A phenylalanine on a helix of the target, a HigA family antidote protein from Duganella, sat in the middle of this binding site. Aliphatic side chains and an arginine lay around it, with an acidic stretch of another helix nearby. The binder was a nanobody, numbered here sequentially along its chain.

Target sequence: MIEDKMRPIHPGEILREDFMVPLKMKPAAFATVLDLPLPVLSDVLNEKRSISAEIAAHIVRHFGGHVDFWLRLQKSYDDKTASLKPGQPGPARPAASS

Starting nanobody: EVQLVESGGGLVQPGGSLRLSCAASGRTDSIYLMGWFRQAPGQEREFVALIQRRTGVTDYSDSAKGRFTISRDNAKNTVYLQMNSLKPEDTGVYFCAALGYSSGGSYYWGQGTQVTVSS

All structures were computed, and the effect of each change was judged from the modelled interface, with nothing measured. Initially, the binder's CDR2 reached from target Glu13 and Asp18 across to Phe69 and Arg72, while CDR1 met target Phe19, Phe63 and Phe69, and CDR3 met Pro22, Leu23 and Gly64. Each candidate was built on, and compared with, the best design so far, called the baseline.

## Candidate 1: D59V

With D59V, predicted affinity decreased. Binder Asp59, in CDR2, had rested against target Phe69 and formed a salt bridge with Arg72. Valine cannot pair with that charge, which may have mattered in this setting, but the variant could not be placed reliably on the target.

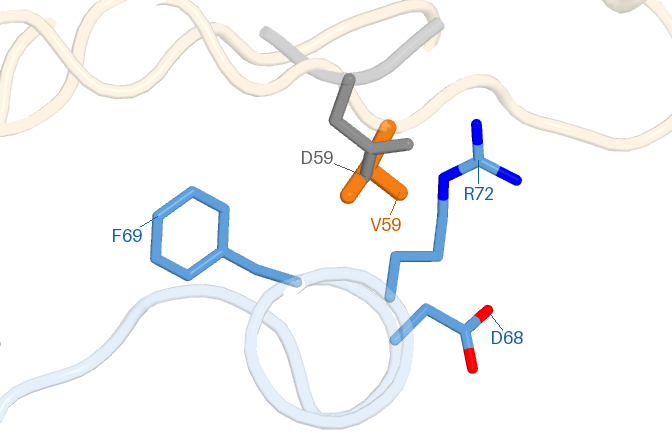
D59V beside target Asp68, Phe69 and Arg72, with the old side chain gray, the new one orange and target residues blue. Throughout, dashed lines are the polar contacts of just the one model drawn; a bond that most other predictions lack is treated as absent in the text.

## Candidate 2: G56P/L99F

G56P/L99F was predicted to bind worse. Binder Gly56, in CDR2, had only grazed target Met6, while Leu99, in CDR3, lay against target Gly64. Proline restricts a loop and phenylalanine needs more room, but with no dependable model of the complex, neither could be singled out.

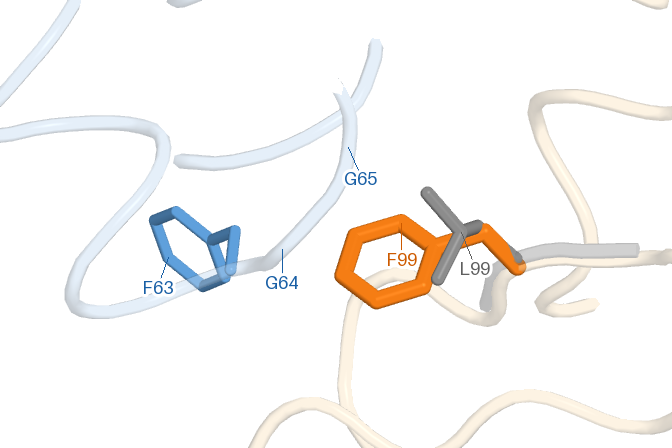
L99F laid onto the earlier pose, near target Phe63, Gly64 and Gly65.

## Candidate 3: L33P

L33P lowered predicted affinity. Binder Leu33, in CDR1, had made a hydrophobic contact with target Phe69, and the variant's placement was uncertain. Proline has less reach and no backbone NH, so it may have disturbed both the contact and the local fold.

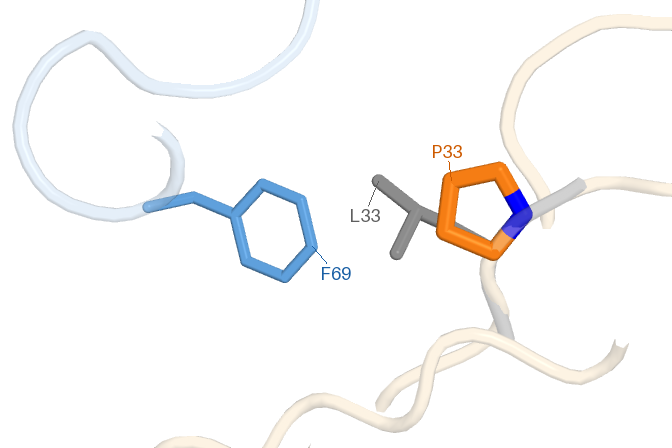
L33P laid onto the earlier pose, beside target Phe69.

## Candidate 4: L99F

Alone, L99F was also predicted to bind worse, again without a trustworthy pose. Binder Leu99 had fitted against target Gly64, where the surface is essentially backbone, and a rigid ring probably suited that space poorly. The second candidate's decline therefore did not require its proline.

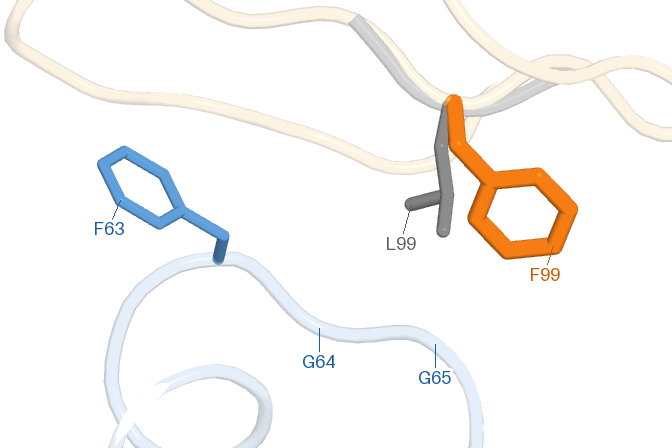
L99F laid onto the earlier pose, with target Phe63, Gly64 and Gly65.

## Candidate 5: Q52S/S106E

Predicted affinity increased with Q52S/S106E, which became the baseline. In CDR2, binder Gln52 had touched target Ile14 and Phe69; serine instead hydrogen-bonded to Asp18. Binder position 106, in CDR3, had no consistent contact before or after.

Binder Arg54 gave up its salt bridge with target Glu13 but escaped the like charge of Arg7, gaining a contact with Pro22 and hydrogen bonds to Glu17 and Asp18. Binder Phe37 left target His66. Better seating of CDR2 was a plausible cause, though neither change was tested alone.

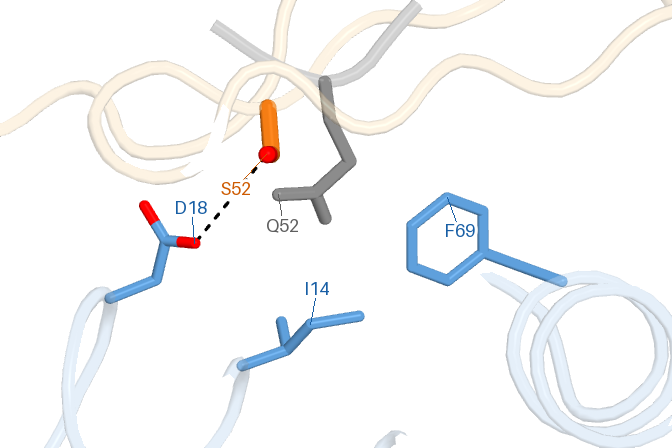
Q52S among target Ile14, Asp18 and Phe69.

## Candidate 6: S30D

S30D was predicted to bind better and was carried forward. Neither serine nor aspartate at this CDR1 position touched the target consistently, so the contacts did not explain the gain.

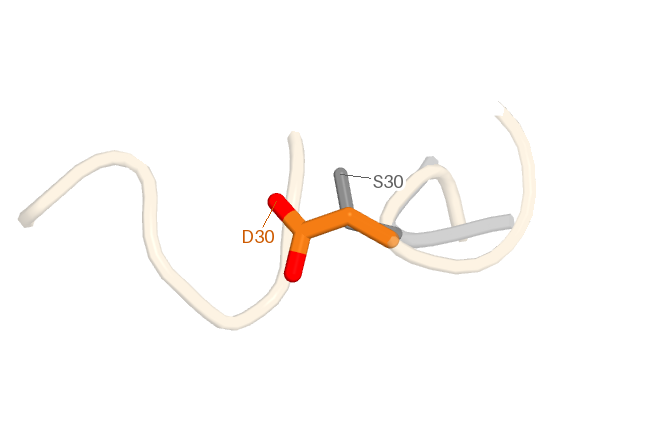
S30D, with no target residue close enough to be drawn.

## Candidate 7: Y101N/Y107S

Predicted affinity fell sharply with Y101N/Y107S, both in CDR3, and no reliable pose emerged. Binder Tyr101 had nestled among target Asp18, Phe19, Pro22, Leu23 and Phe63, hydrogen-bonding to the Asp18 backbone. Binder Tyr107 had merely brushed target Gly65 and His66. Losing Tyr101 seemed the likelier cause, since asparagine is too small and polar to cover that largely hydrophobic patch, but the changes were not separated.

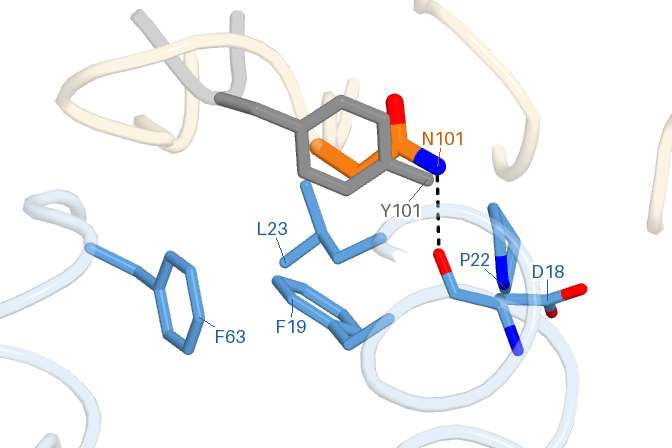
Y101N with target Asp18, Phe19, Pro22, Leu23 and Phe63.

## Candidate 8: S52F

S52F produced a large increase in predicted affinity and became the baseline. Binder position 52 traded its hydrogen bond to target Asp18 for a ring lying against Ile14, Asp18, Phe19 and Phe69. Binder Arg54 also gained a salt bridge with target Glu17. Burying this mostly nonpolar surface apparently outweighed the lost bond, even though binder Leu33 left target Phe69 and binder Val57 left target Leu73.

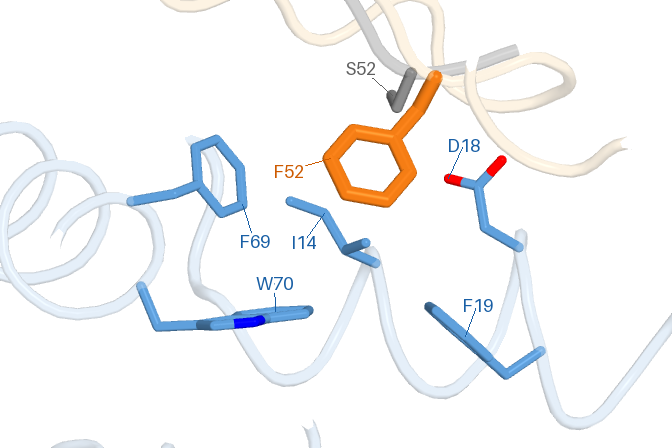
S52F among target Ile14, Asp18, Phe19, Phe69 and Trp70.

## Candidate 9: T55G

The T55G variant was predicted to bind worse. Binder Thr55, in CDR2, had leaned against target Glu17 and Asp18, hydrogen-bonding to Asp18 through both side chain and backbone. Glycine kept no lasting contact, suggesting that a side chain here helped hold the loop against the helix.

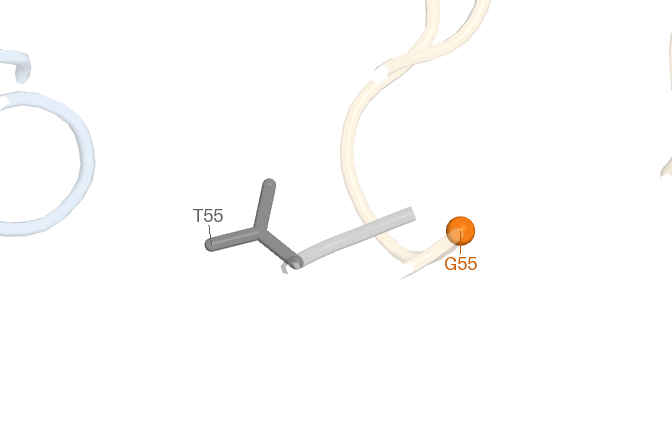
T55G, with the old binder laid onto the new pose and no target residue close enough to be drawn.

## Candidate 10: D59H/G105N

D59H/G105N decreased predicted affinity substantially. Binder His59 replaced the salt bridge to target Arg72 with a hydrogen bond and touched Phe69, Arg72 and Leu73. In CDR3, binder Gly105 had skimmed target His62, Phe63 and Gly64, whereas asparagine pressed against Gly64 and bonded to its backbone.

The pose shifted, however, separating binder Leu99 from target Gly64 and breaking binder Arg54's salt bridge with target Glu17. The new contacts seemingly came at the expense of the overall fit, and either change could have been responsible.

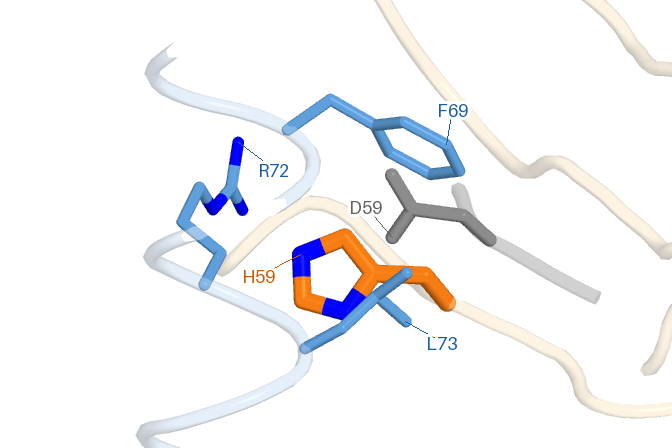
D59H beside target Phe69, Arg72 and Leu73.

## Candidate 11: V57I

V57I left predicted affinity about the same and was not kept. Binder Val57, in CDR2, had touched target Ile9, Ile14 and Phe69; isoleucine retained Ile9 and Ile14. This hydrophobic patch appeared to accept either branched side chain.

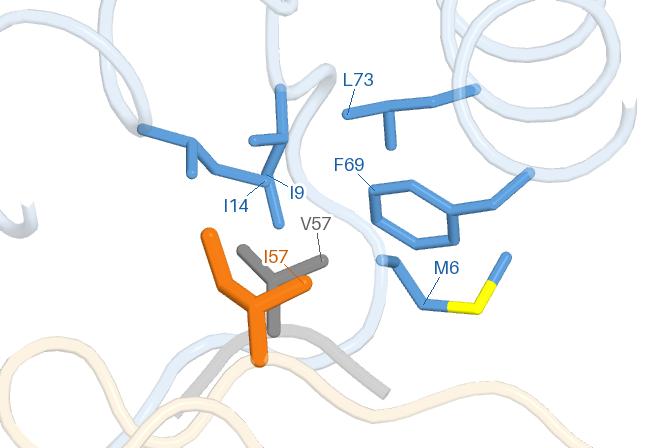
V57I near target Met6, Ile9, Ile14, Phe69 and Leu73.

## Candidate 12: L99T

With L99T, the nanobody was predicted to bind worse. Binder Thr99 lost leucine's contact with target Gly64 and only just reached Phe63. Since both a shorter polar residue and a larger ring had fared worse, the position seemed to favor leucine's size and shape.

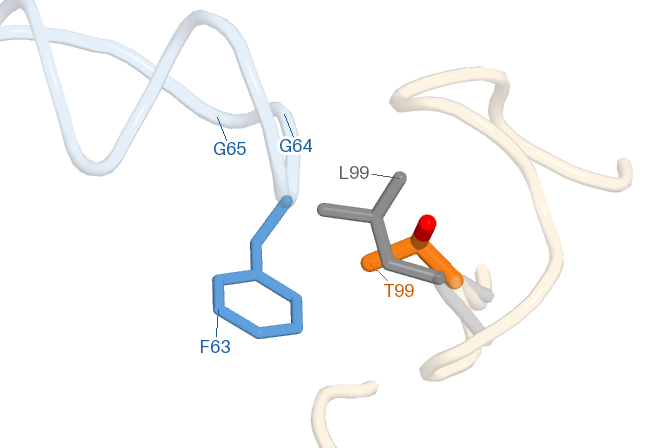
L99T near target Phe63, Gly64 and Gly65.

## Candidate 13: F52V/T55V

Predicted affinity was essentially unchanged by F52V/T55V, and the baseline stayed. Binder Val52 kept target Asp18 and Phe69 but lost Ile14 and Phe19. Binder Val55 lacked threonine's hydroxyl bond to target Asp18, yet kept the backbone bond and lay against Ile9, Glu13, Ile14 and Glu17. Binder Arg54 lost its salt bridge with target Glu17. The added packing at position 55 may have offset these losses, though neither valine was tried alone.

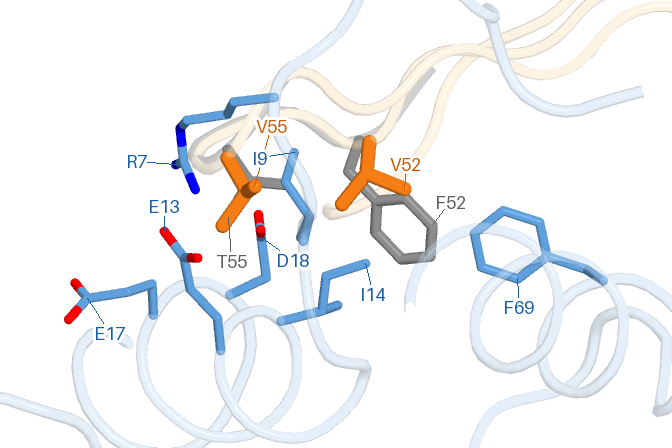
F52V/T55V with target Arg7, Ile9, Glu13, Ile14, Glu17, Asp18 and Phe69.

## Candidate 14: G56N

G56N made no appreciable difference to predicted affinity and was set aside. Binder Gly56 had been at the edge of target Met6, and asparagine found no regular partner, consistent with a position that contributed little directly.

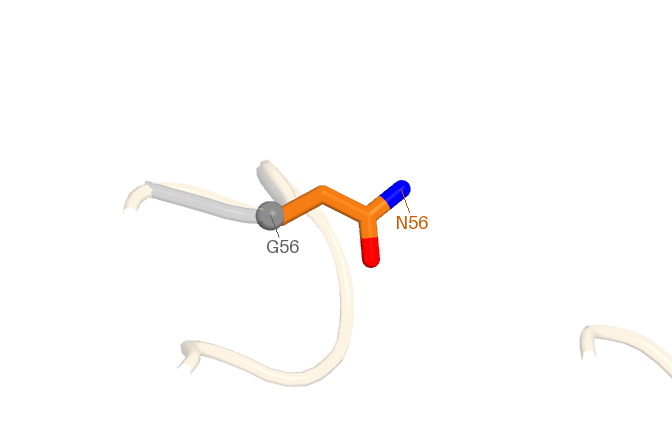
G56N, with no target residue near enough to be drawn.

## Candidate 15: T55K

A decrease in predicted affinity followed T55K. Binder Lys55 kept the backbone bond to target Asp18 and formed a salt bridge with Glu13, but lost threonine's side-chain bond and brought positive charge near target Arg7. Binder Arg54 also stopped resting against target Glu17. Repulsion and a poorer loop fit probably outweighed the new charge pair.

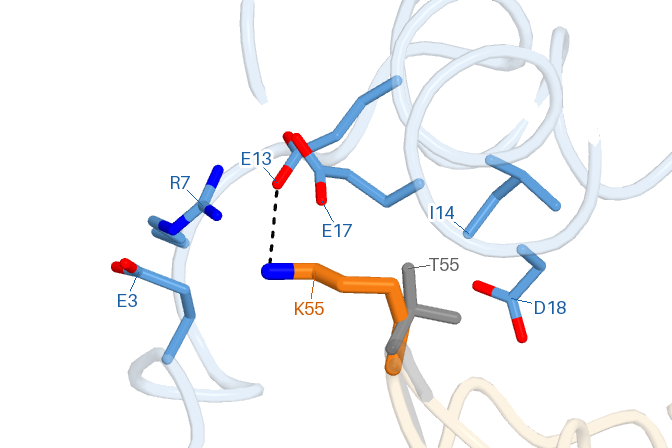
T55K with target Glu3, Arg7, Glu13, Ile14, Glu17 and Asp18.

## Candidate 16: D59V

On this baseline, D59V was predicted to bind better, and it was kept. Binder position 59 gave up its contact with target Phe69 and its salt bridge with Arg72, settling instead against Arg72 and Leu73. The binder's framework residue Phe47 gained target Phe69 and Arg72, while binder Phe52 exchanged target Phe69 for Leu73.

The same change had lowered predicted affinity in the starting design. With Phe52 and the other retained changes present, the interface may have depended less on the salt bridge and profited more from nonpolar packing.

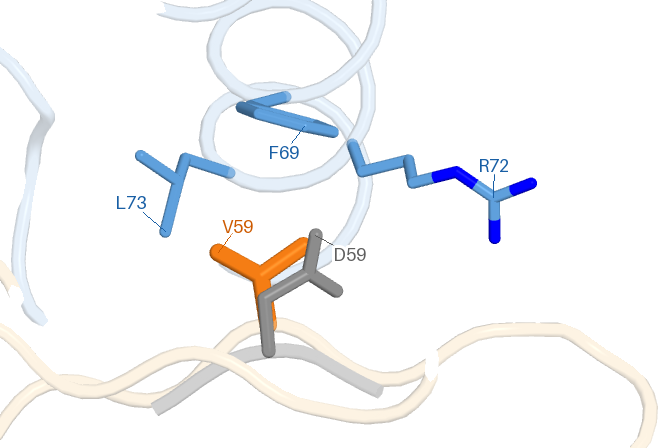
D59V beside target Phe69, Arg72 and Leu73.

## Candidate 17: F52N/L99V

F52N/L99V was predicted to bind much worse, and its position on the target was unresolved. Binder Phe52 had been surrounded by target Ile14, Asp18, Phe19, Trp70 and Leu73, while binder Leu99 had met target Gly64. Asparagine would cover that hydrophobic surface poorly and valine might fall short of Gly64, so both could have contributed.

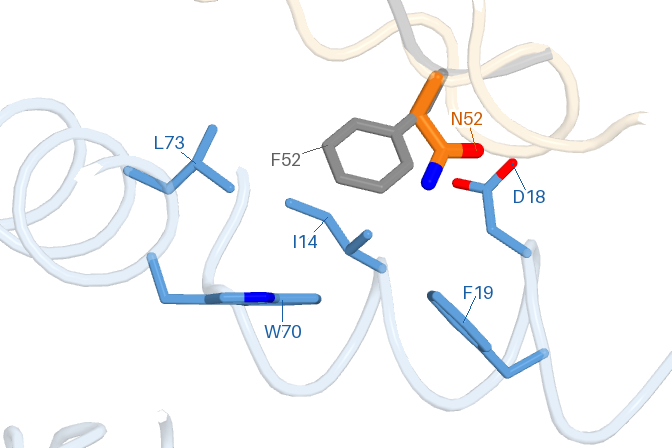
F52N laid onto the earlier pose, among target Ile14, Asp18, Phe19, Trp70 and Leu73.

## Candidate 18: V59Q

V59Q reduced predicted affinity. Binder Gln59 touched target Phe69 and Arg72 and hydrogen-bonded to the Phe69 backbone, but lost valine's contact with Leu73. Binder Phe47 also parted from target Arg72. The polar bond apparently did not repay the disturbed packing.

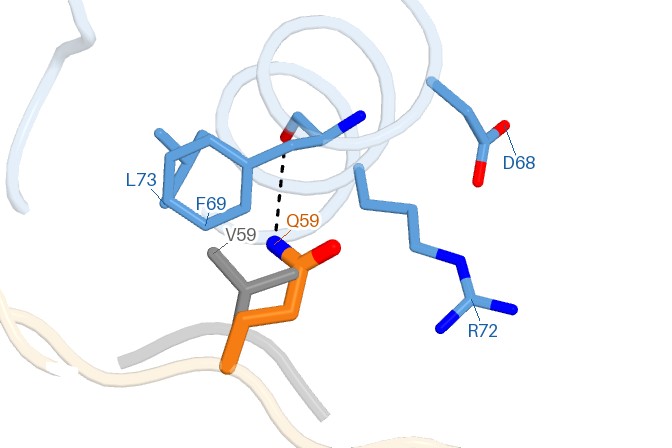
V59Q with target Asp68, Phe69, Arg72 and Leu73.

## What the predictions favored

The best design was candidate 16, carrying S30D/Q52F/D59V/S106E. It was predicted to bind far better than the start, with a confidently modelled interface.

Final nanobody: EVQLVESGGGLVQPGGSLRLSCAASGRTDDIYLMGWFRQAPGQEREFVALIFRRTGVTVYSDSAKGRFTISRDNAKNTVYLQMNSLKPEDTGVYFCAALGYSSGGEYYWGQGTQVTVSS

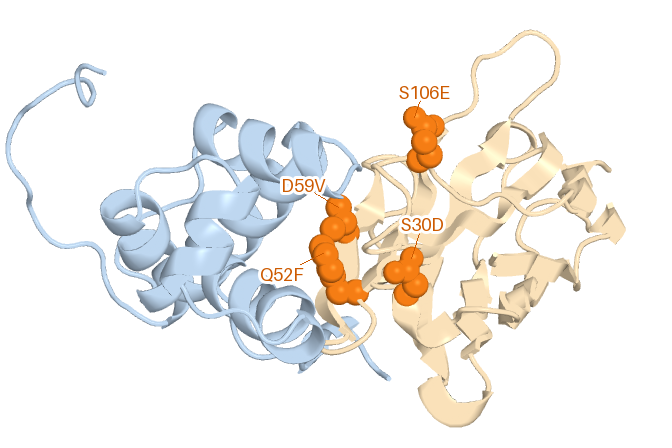
The final complex, with the target pale blue, the binder pale orange and side chains that differ from the start as orange spheres.

The predictions favored hydrophobic coverage of the site's center, notably phenylalanine at binder position 52 against target Ile14, Phe19, Trp70 and Leu73. In that setting, compact valine suited position 59, with binder Phe47 and Leu50 covering target Phe69, and binder Tyr60 and Asp62 supplying polar partners for target Arg72. Position 57 accepted valine or isoleucine.

At target Glu17 and Asp18, the models favored binder Arg54 and a small branched residue at position 55, such as threonine. They also retained binder Tyr101 over target Phe19, Pro22 and Leu23, binder Tyr32 against target Phe19 and Phe63, and binder Leu99 at target Gly64.

The predictions argued against proline at binder position 33, glycine or lysine at 55, glutamine at 59, and phenylalanine or threonine at 99. Paired changes also cautioned against asparagine in place of the rings at 52 and 101. Above all, they favored keeping the packing intact over adding a hydrogen bond or salt bridge that disturbed it.